Target: DUF386 domain-containing protein, from Fusobacterium: MIVGKLKDIGLYKGLSKNLDKAIDSILKEEYKKGNVGKNEIDGEKVFFNVQEIEATKDVEEALFETHKKYIDIQIVIDGVENYGVLLSDEGLEVAEPFNYENDFGLFKKSPETIFTLCPEDFIIFFTDEPHMPCLKVNEKKSIKKVVYKIEK

Starting binder design: MSPTEREIARLKELLRKIRNAQVMEDPGLKREPIRKLGGSTAEEADALLKEVEAELAAAEARQ

Here is the predicted structure of the unmutated complex.
Amino acid sequence: MIVGKLKDIGLYKGLSKNLDKAIDSILKEEYKKGNVGKNEIDGEKVFFNVQEIEATKDVEEALFETHKKYIDIQIVIDGVENYGVLLSDEGLEVAEPFNYENDFGLFKKSPETIFTLCPEDFIIFFTDEPHMPCLKVNEKKSIKKVVYKIEK
Amino acid sequence: MSPTEREIARLKELLRKIRNAQVMEDPGLKREPIRKLGGSTAEEADALLKEVEAELAAAEARQ
């Protein structure tokens, strides 16, 4: 997991070719010009999803998720979003079996740490890192966000 | 706005809602909009998208 300011995301180039393509796209601000839905950068290897969420959630409504195929870069375009995070994926209670078709696993646990994301921030979640997105910051509100998907 | 322009605007908004639902990671946020439109699976969502795209293309050709 990497958390930082979007202006500094270029510091993390050099980990993989696909991640570099996503970072270059972010530095060019291509995510601000995308249409709602899927926006391809390199086919299924690198793309970003523009999402409009009508209401953020209470922690009690949410599950931790993991991915096995794609690395996530999470960006809030409009609004604010809380993320539940865990430092370990060990001993998580499985809520649903891993879905390989859609690349997610769901786990039942209370968050140990909560990050607040604003439009100038990013979070990178590598494969197998648990995260609980779309949490409210005080009250349930709408957000617009981007998720880069990077094939590992 | 003319009736044809209203139809095009409606179809574009419908496409936007379907595309938004398809990229949600949360199963509830994904399935609920598609269910309201009469679909219940990823295959049905894809079929619905293609139908709406075809309707939009036809409406634009009549413009």

Every structure and every change in binding described here is a computational model's prediction; none of it has been observed in an experiment.

### Variant 1: R19M

Problem: R19 lies in the binder's first helix. What happens when this long, positively charged side chain becomes methionine, which is similar in length but uncharged?

Solution: The substitution is predicted to destabilize the complex strongly, so the starting design remains the parent. In the parent, R19 only grazes the target's V36 and G37. With M19, the model finds no dependable placement for the binder. Loss of the positive charge is a possible reason, but such light contact does not explain so large an effect.

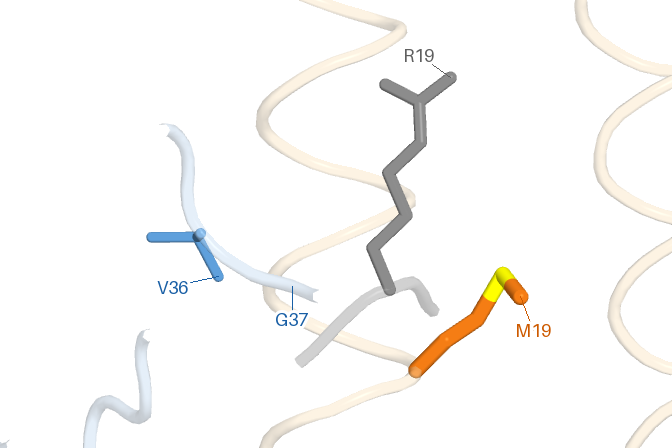
R19M, with the old side chain in gray, the new one in orange and the target's V36 and G37 in blue, the variant being laid onto the earlier design's pose. These views use one predicted model apiece and draw its polar contacts as dashes; the text goes by what most predictions agree on, which may be fewer bonds.

### Variant 2: R19Y/V23T/D26R

Problem: Two of these substitutions are in the first helix, and D26R is in the loop that follows it. Can the binder take an aromatic ring at 19, a polar threonine at 23 and a reversed charge at 26?

Solution: Together they are predicted to impair binding severely, and the starting design is still the parent. There, V23 rests against the target's G37, K38 and N49, and its backbone hydrogen-bonds to Q51, while D26 forms a salt bridge with the target's K57. The variant has no reliable pose. D26R would set a positive charge facing K57, a likely source of repulsion, though the trio cannot show how much each change contributes.

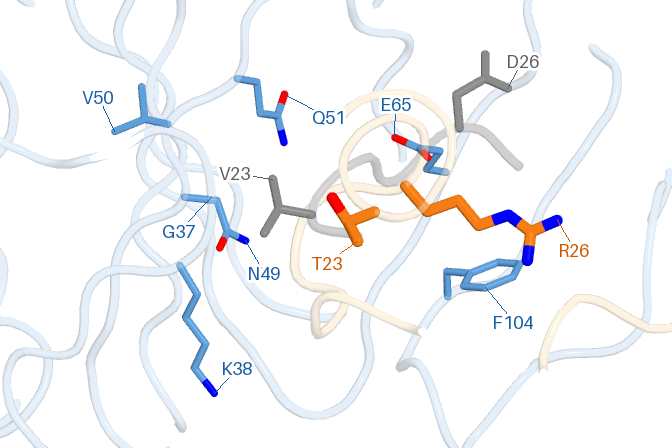
V23T and D26R, with the target's G37, K38, N49, V50, Q51, E65 and F104.

### Variant 3: A45L

Problem: A45 is in the third helix. What does a larger, greasier side chain do at this position?

Solution: A45L is predicted to improve binding, and it is carried forward into the new parent. Neither alanine nor leucine has a steady contact with the target, so the interface does not explain the gain. Leucine may instead help the binder hold its own shape, but that is only an inference.

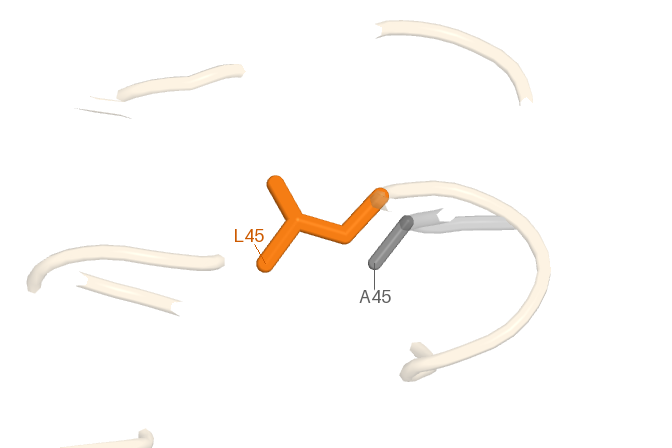
A45L, where no target residue is close enough to be drawn.

### Variant 4: V23Q/M24Y/P27W

Problem: V23 and M24 are neighbors near the end of the first helix, and P27 is in the loop beyond. How does the parent respond to a longer polar side chain at 23 and aromatic ones at 24 and 27?

Solution: The variant is predicted to destabilize the complex by a wide margin, and the parent is kept. In that parent, V23 lies against the target's G37, K38 and N49, with a backbone hydrogen bond to Q51; M24 covers Q51 and I53; and P27 meets L106. None of these contacts can be traced in the variant, whose pose is unreliable. All three new side chains are bulkier, so crowding is plausible, but the culprit cannot be singled out.

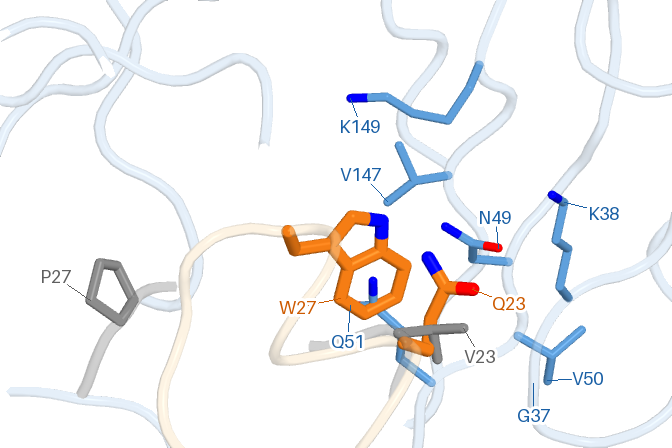
V23Q and P27W, laid onto the earlier design's pose, with the target's G37, K38, N49, V50, Q51, V147 and K149.

### Variant 5: Q22N/E25R/L29Q

Problem: Q22 is in the first helix, E25 in the loop and L29 in the second helix. What follows from shortening the first, reversing the charge of the second and making the third polar?

Solution: This combination is predicted to impair binding, though less drastically than a collapse of the pose, and the parent does not change. Position 22 has no steady target contact before or after. E25 starts out in a salt bridge with the target's K149 but uncomfortably near the acidic E65 and D72; R25 merely brushes N102. L29 touches I53 and C134, whereas Q29 keeps only C134. D26 also loses its salt bridge with K57. Fewer charged and greasy contacts probably account for the decline, with no way to divide the blame.

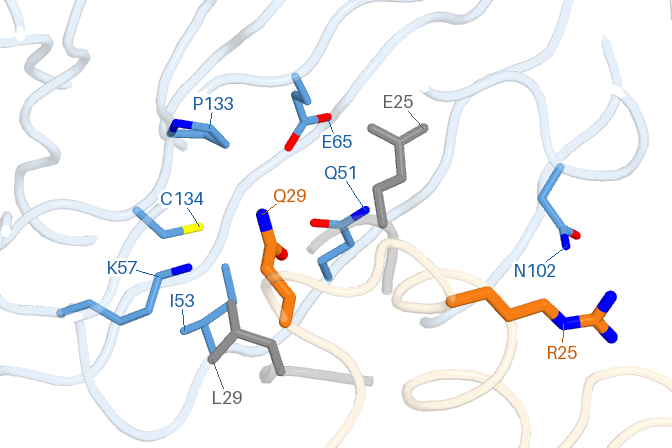
L29Q and E25R, with the target's Q51, I53, K57, E65, N102, P133 and C134.

### Variant 6: V23S/E25K/P27T

Problem: One substitution is at the end of the first helix and two are in the loop. Does the parent accept a small polar residue at 23, a positive charge at 25 and threonine at 27?

Solution: The trio is predicted to stabilize the complex, and all three substitutions join A45L in the new parent. S23 still lies against the target's G37 and N49, and its backbone now hydrogen-bonds to both N49 and Q51. K25 gives up the salt bridge with K149 and lightly touches N102 and F104. T27 leaves L106 for E65. The binder also shifts: D26 exchanges its K57 salt bridge for one with K149 and reaches H67, though it comes near the acidic D72, while L29 loses I53. Removing E25's negative charge from beside E65 and D72 may help, but the gain belongs to the group.

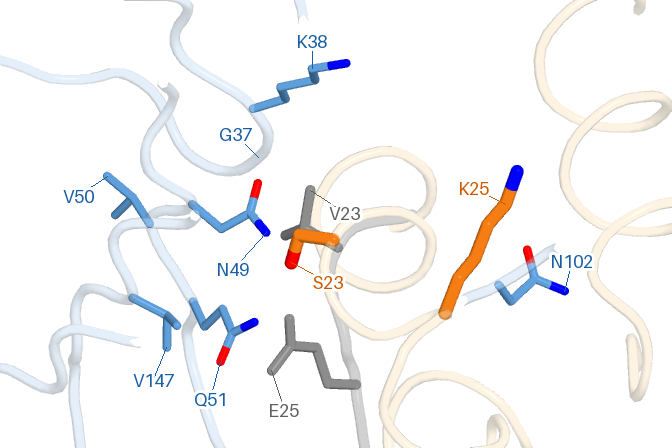
V23S and E25K, with the target's G37, K38, N49, V50, Q51, N102 and V147.

### Variant 7: T27Q/E32D/A42E

Problem: These positions fall in the loop, the second helix and the third helix. Can the parent take a longer amide at 27, a shorter acid at 32 and a new acid at 42?

Solution: Binding is predicted to be impaired greatly, and the parent stands. T27 sits against the target's E65, E32 is close to the like-charged E54, and A42 only skims N102. The model gives no trustworthy pose for the variant, so the new contacts are unknown. Glutamine's extra length may be awkward beside E65, but the contacts do not settle which change matters.

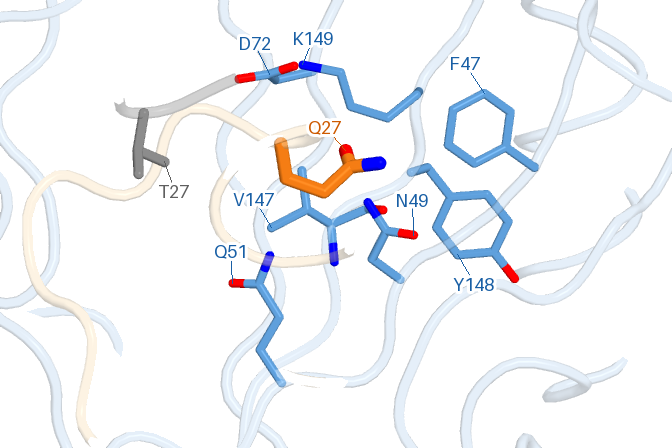
T27Q, laid onto the earlier design's pose, with the target's F47, N49, Q51, D72, V147, Y148 and K149.

### Variant 8: M24A/K25R/K36Q

Problem: M24 is in the first helix, K25 in the loop and K36 in the second helix. What is the effect of trimming the first, exchanging one positive residue for another at the second and removing the charge at the third?

Solution: The variant is predicted to destabilize the complex heavily, and its substitutions are dropped. M24 covers the target's Q51 and I53, but A24 only just reaches Q51. R25 sits more fully on N102 than K25 does. K36 has a salt bridge with E54, which Q36 replaces with a hydrogen bond. Elsewhere, S23 loses its backbone hydrogen bond to N49, and D26 moves away from H67 and D72. The smaller greasy surface at 24 and the missing charge at 36 are both plausible causes.

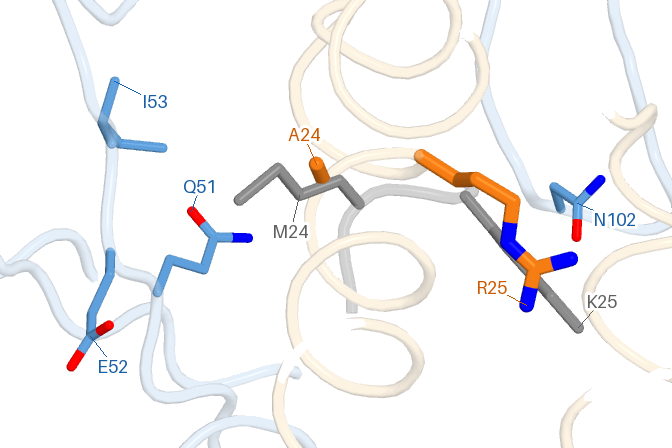
M24A and K25R, with the target's Q51, E52, I53 and N102.

### Variant 9: R19P/N20Q/E32Q

Problem: R19 and N20 are adjacent in the first helix, and E32 is in the second. How does the parent fare with proline at 19, a longer amide at 20 and a neutral side chain at 32?

Solution: A large loss is predicted to impair binding here, leaving the parent in place. N20 rests on the target's V36 and E52, and its side chain hydrogen-bonds to the backbone of E52. R19 lightly touches V36 and G37, and E32 is near E54. No credible pose emerges for the variant. Proline commonly disrupts helices, so R19P is a reasonable suspect, but N20Q also alters a direct contact.

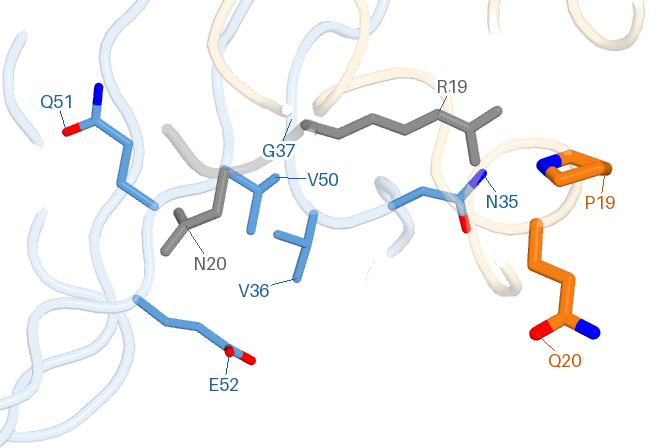
N20Q and R19P, laid onto the earlier design's pose, with the target's N35, V36, G37, V50, Q51 and E52.

### Variant 10: R16W/R19Q/S23Y

Problem: All three positions are in the first helix. Can aromatic side chains at 16 and 23, with a neutral one at 19, serve in place of the parent's residues?

Solution: They are predicted to destabilize the complex severely, and the parent is retained. R16 lies against the target's V36 and forms a salt bridge with E52, R19 grazes V36 and G37, and S23 nestles by G37 and N49 with backbone hydrogen bonds to N49 and Q51. The model cannot place the variant with confidence. Tryptophan cannot supply the charge that pairs with E52, which may be part of the problem.

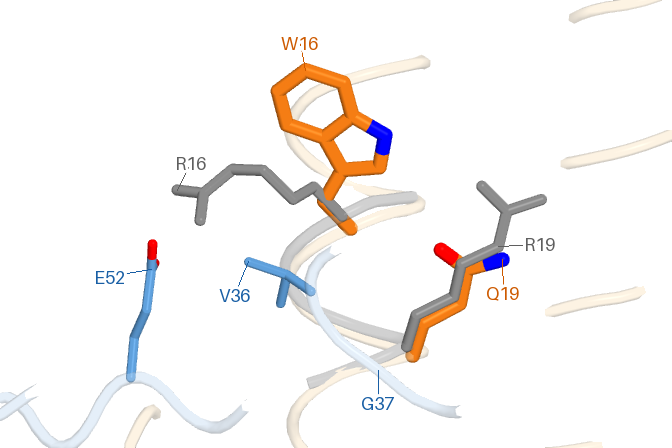
R16W and R19Q, laid onto the earlier design's pose, with the target's V36, G37 and E52.

### Variant 11: K25Y/T41S/L49E

Problem: K25 and T41 are in loops, and L49 is in the third helix. What happens with an aromatic ring at 25, a slightly smaller hydroxyl residue at 41 and an acid at 49?

Solution: This variant is predicted to improve binding, and all three substitutions pass into the new parent. Y25 touches the target's N102 and F104 as lightly as K25 does, while positions 41 and 49 have no steady target contact in either design. The contacts therefore leave the gain unexplained.

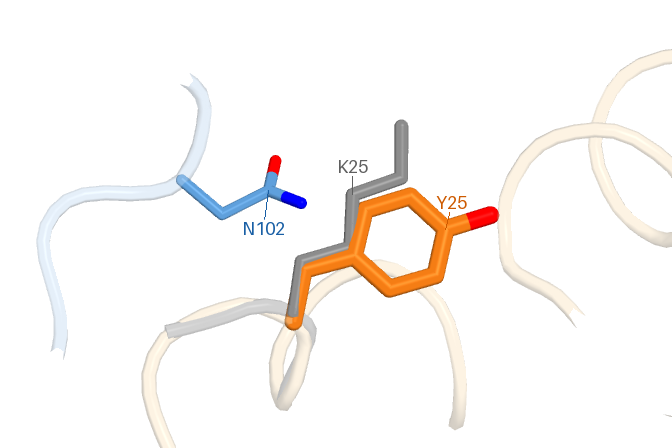
K25Y, with the target's N102.

### Variant 12: G28A/G39L/E51K

Problem: G28 begins the second helix, G39 is in a loop and E51 is in the third helix. What do two larger nonpolar residues and one charge reversal do?

Solution: Together they are predicted to stabilize the complex, and they are carried into the new parent. G28 hardly meets the target's E65 and L106, whereas A28 sits firmly against L106. T27 now hydrogen-bonds to E65 instead of just resting on it. Positions 39 and 51 have no steady target contact. Alanine's added methyl group offers L106 a little more greasy surface, a plausible but unproven share of the gain.

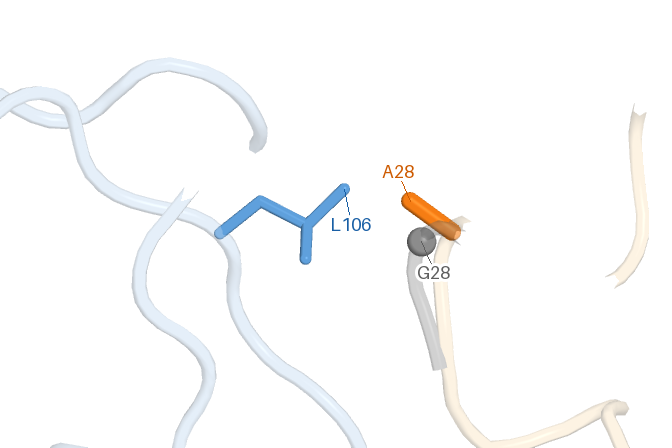
G28A, with the target's L106.

### Variant 13: R16E/S23F/E32R

Problem: R16 and S23 are in the first helix, E32 in the second. Does the parent withstand two charge reversals and a large aromatic ring?

Solution: The variant is predicted to impair binding drastically, so the parent is unchanged. R16 has its salt bridge with the target's E52, S23 occupies the spot by G37 and N49, and E32 is near the like-charged E54. The variant's pose is too uncertain to read. R16E would place an acid opposite E52, so repulsion is likely, although S23F may also do harm.

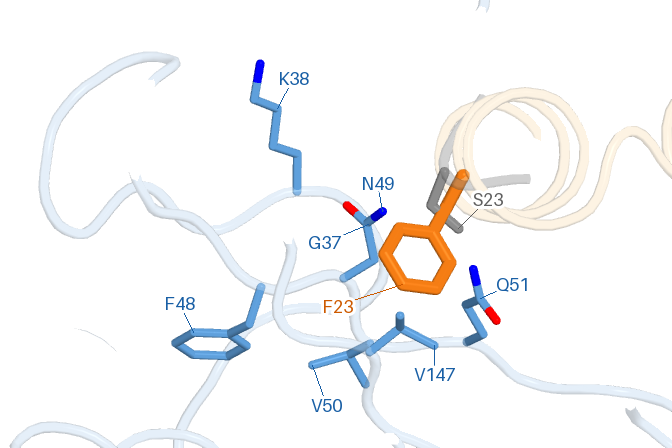
S23F, laid onto the earlier design's pose, with the target's G37, K38, F48, N49, V50, Q51 and V147.

### Variant 14: R19K/R31E/E32D

Problem: R19 is in the first helix, R31 and E32 in the second. What results from keeping the charge at 19, reversing it at 31 and shortening the acid at 32?

Solution: The complex is predicted to be about as stable as before, and the parent is not replaced. K19 grazes the target's V36 and G37 just as R19 does. R31 loses its salt bridge with E96, and E31 faces that acid with a like charge. D32 moves from near E54 to a faint touch on K57. Relief at 32 may offset the loss at 31, though this is only a guess.

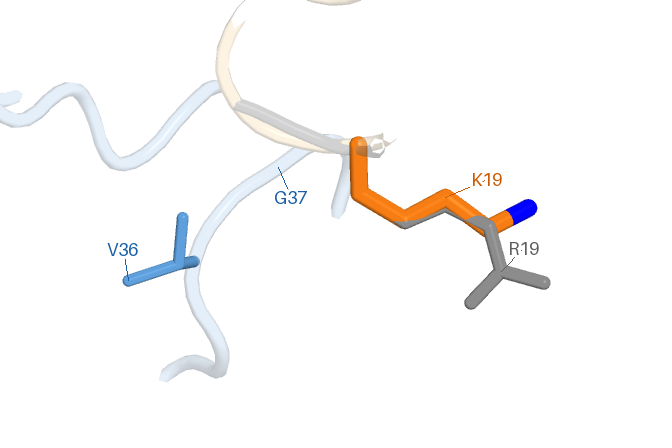
R19K, with the target's V36 and G37.

### Variant 15: K12R/Y25K/R62A

Problem: K12 is in the first helix, Y25 in the loop and R62 in the third helix. Does it matter if 25 returns to lysine while the two helix positions change?

Solution: Binding is predicted to stay about the same, and the parent keeps its place. Y25 rests on the target's N102, while K25 only brushes N102 and F104. Positions 12 and 62 have no steady target contact. Apparently the contact at 25 is not decisive, unless the other changes mask its loss.

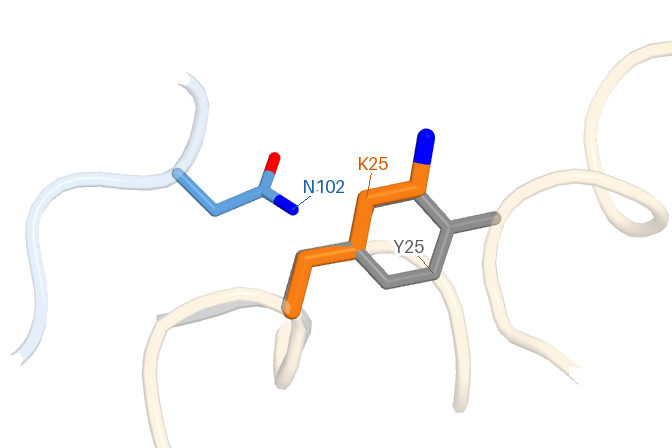
Y25K, with the target's N102.

### Variant 16: S23I

Problem: S23 is near the end of the first helix. What does a bulky, greasy side chain do here on its own?

Solution: S23I alone is predicted to destabilize the complex greatly, and the parent is kept. I23 touches the target's G37, K38, N49 and Q51, but the backbone hydrogen bonds to N49 and Q51 seen with S23 are gone. Also lost are D26's contact with H67, T27's hydrogen bond to E65 and L29's contact with C134. Isoleucine's extra bulk probably pushes the helix out of register with its neighbors.

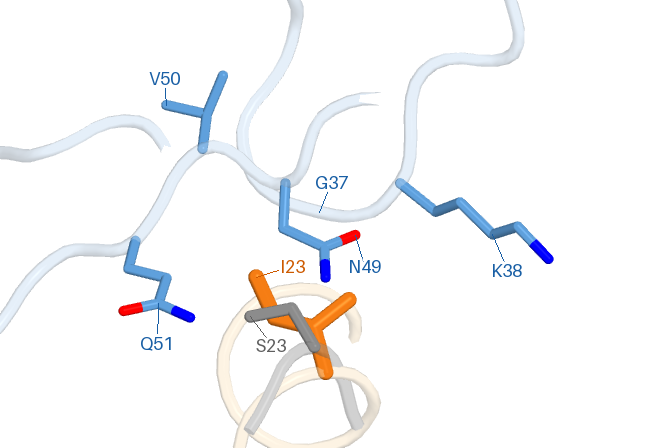
S23I, with the target's G37, K38, N49, V50 and Q51.

### The overall best

Problem: Which design stands at the end, and what separates it from the start?

Solution: The best is variant 12, which carries V23S/E25Y/P27T/G28A/G39L/T41S/A45L/L49E/E51K. It is predicted to improve binding greatly over the starting design.

Best design: MSPTEREIARLKELLRKIRNAQSMYDTALKREPIRKLGLSSAEELDALEKKVEAELAAAEARQ

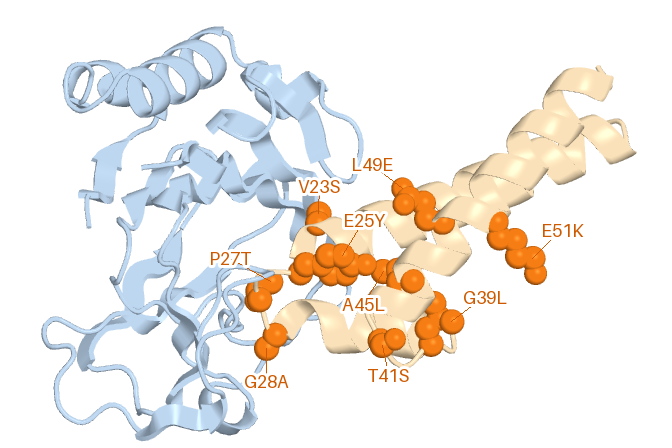
The whole final complex, with the target in pale blue, the binder in pale orange and the side chains that differ from the start as orange spheres.

### What this target wants

Problem: What do the predictions favor in a binder for this site?

Solution: They favor a first helix that keeps a positive charge at 16 for the target's E52, and one at 19, where methionine alone fails badly but lysine, in company, does no harm. N20 is worth keeping for its hydrogen bond to the backbone of E52. Position 23 wants a small residue that lets the backbone pair with N49 and Q51: serine serves well, the original valine is workable, isoleucine alone is very costly, and larger side chains appear only in failing groups. M24 supplies greasy cover for Q51 and I53.

In the loop, an acid at 26 suits K149, and threonine at 27 suits E65. Position 25 accepts tyrosine or lysine. Beyond it, alanine at 28 meets L106, L29 offers a greasy contact near C134, and K36 pairs with E54. Positions 31 and 32 look more forgiving, at least when changed together. Away from the interface, leucine at 45 helps by itself.

The predictions advise against bulk at 23, lost positive charge at 16 or 19, and a trimmed side chain at 24. Except for R19M, A45L and S23I, these lessons come from substitutions made together, so each remains tentative.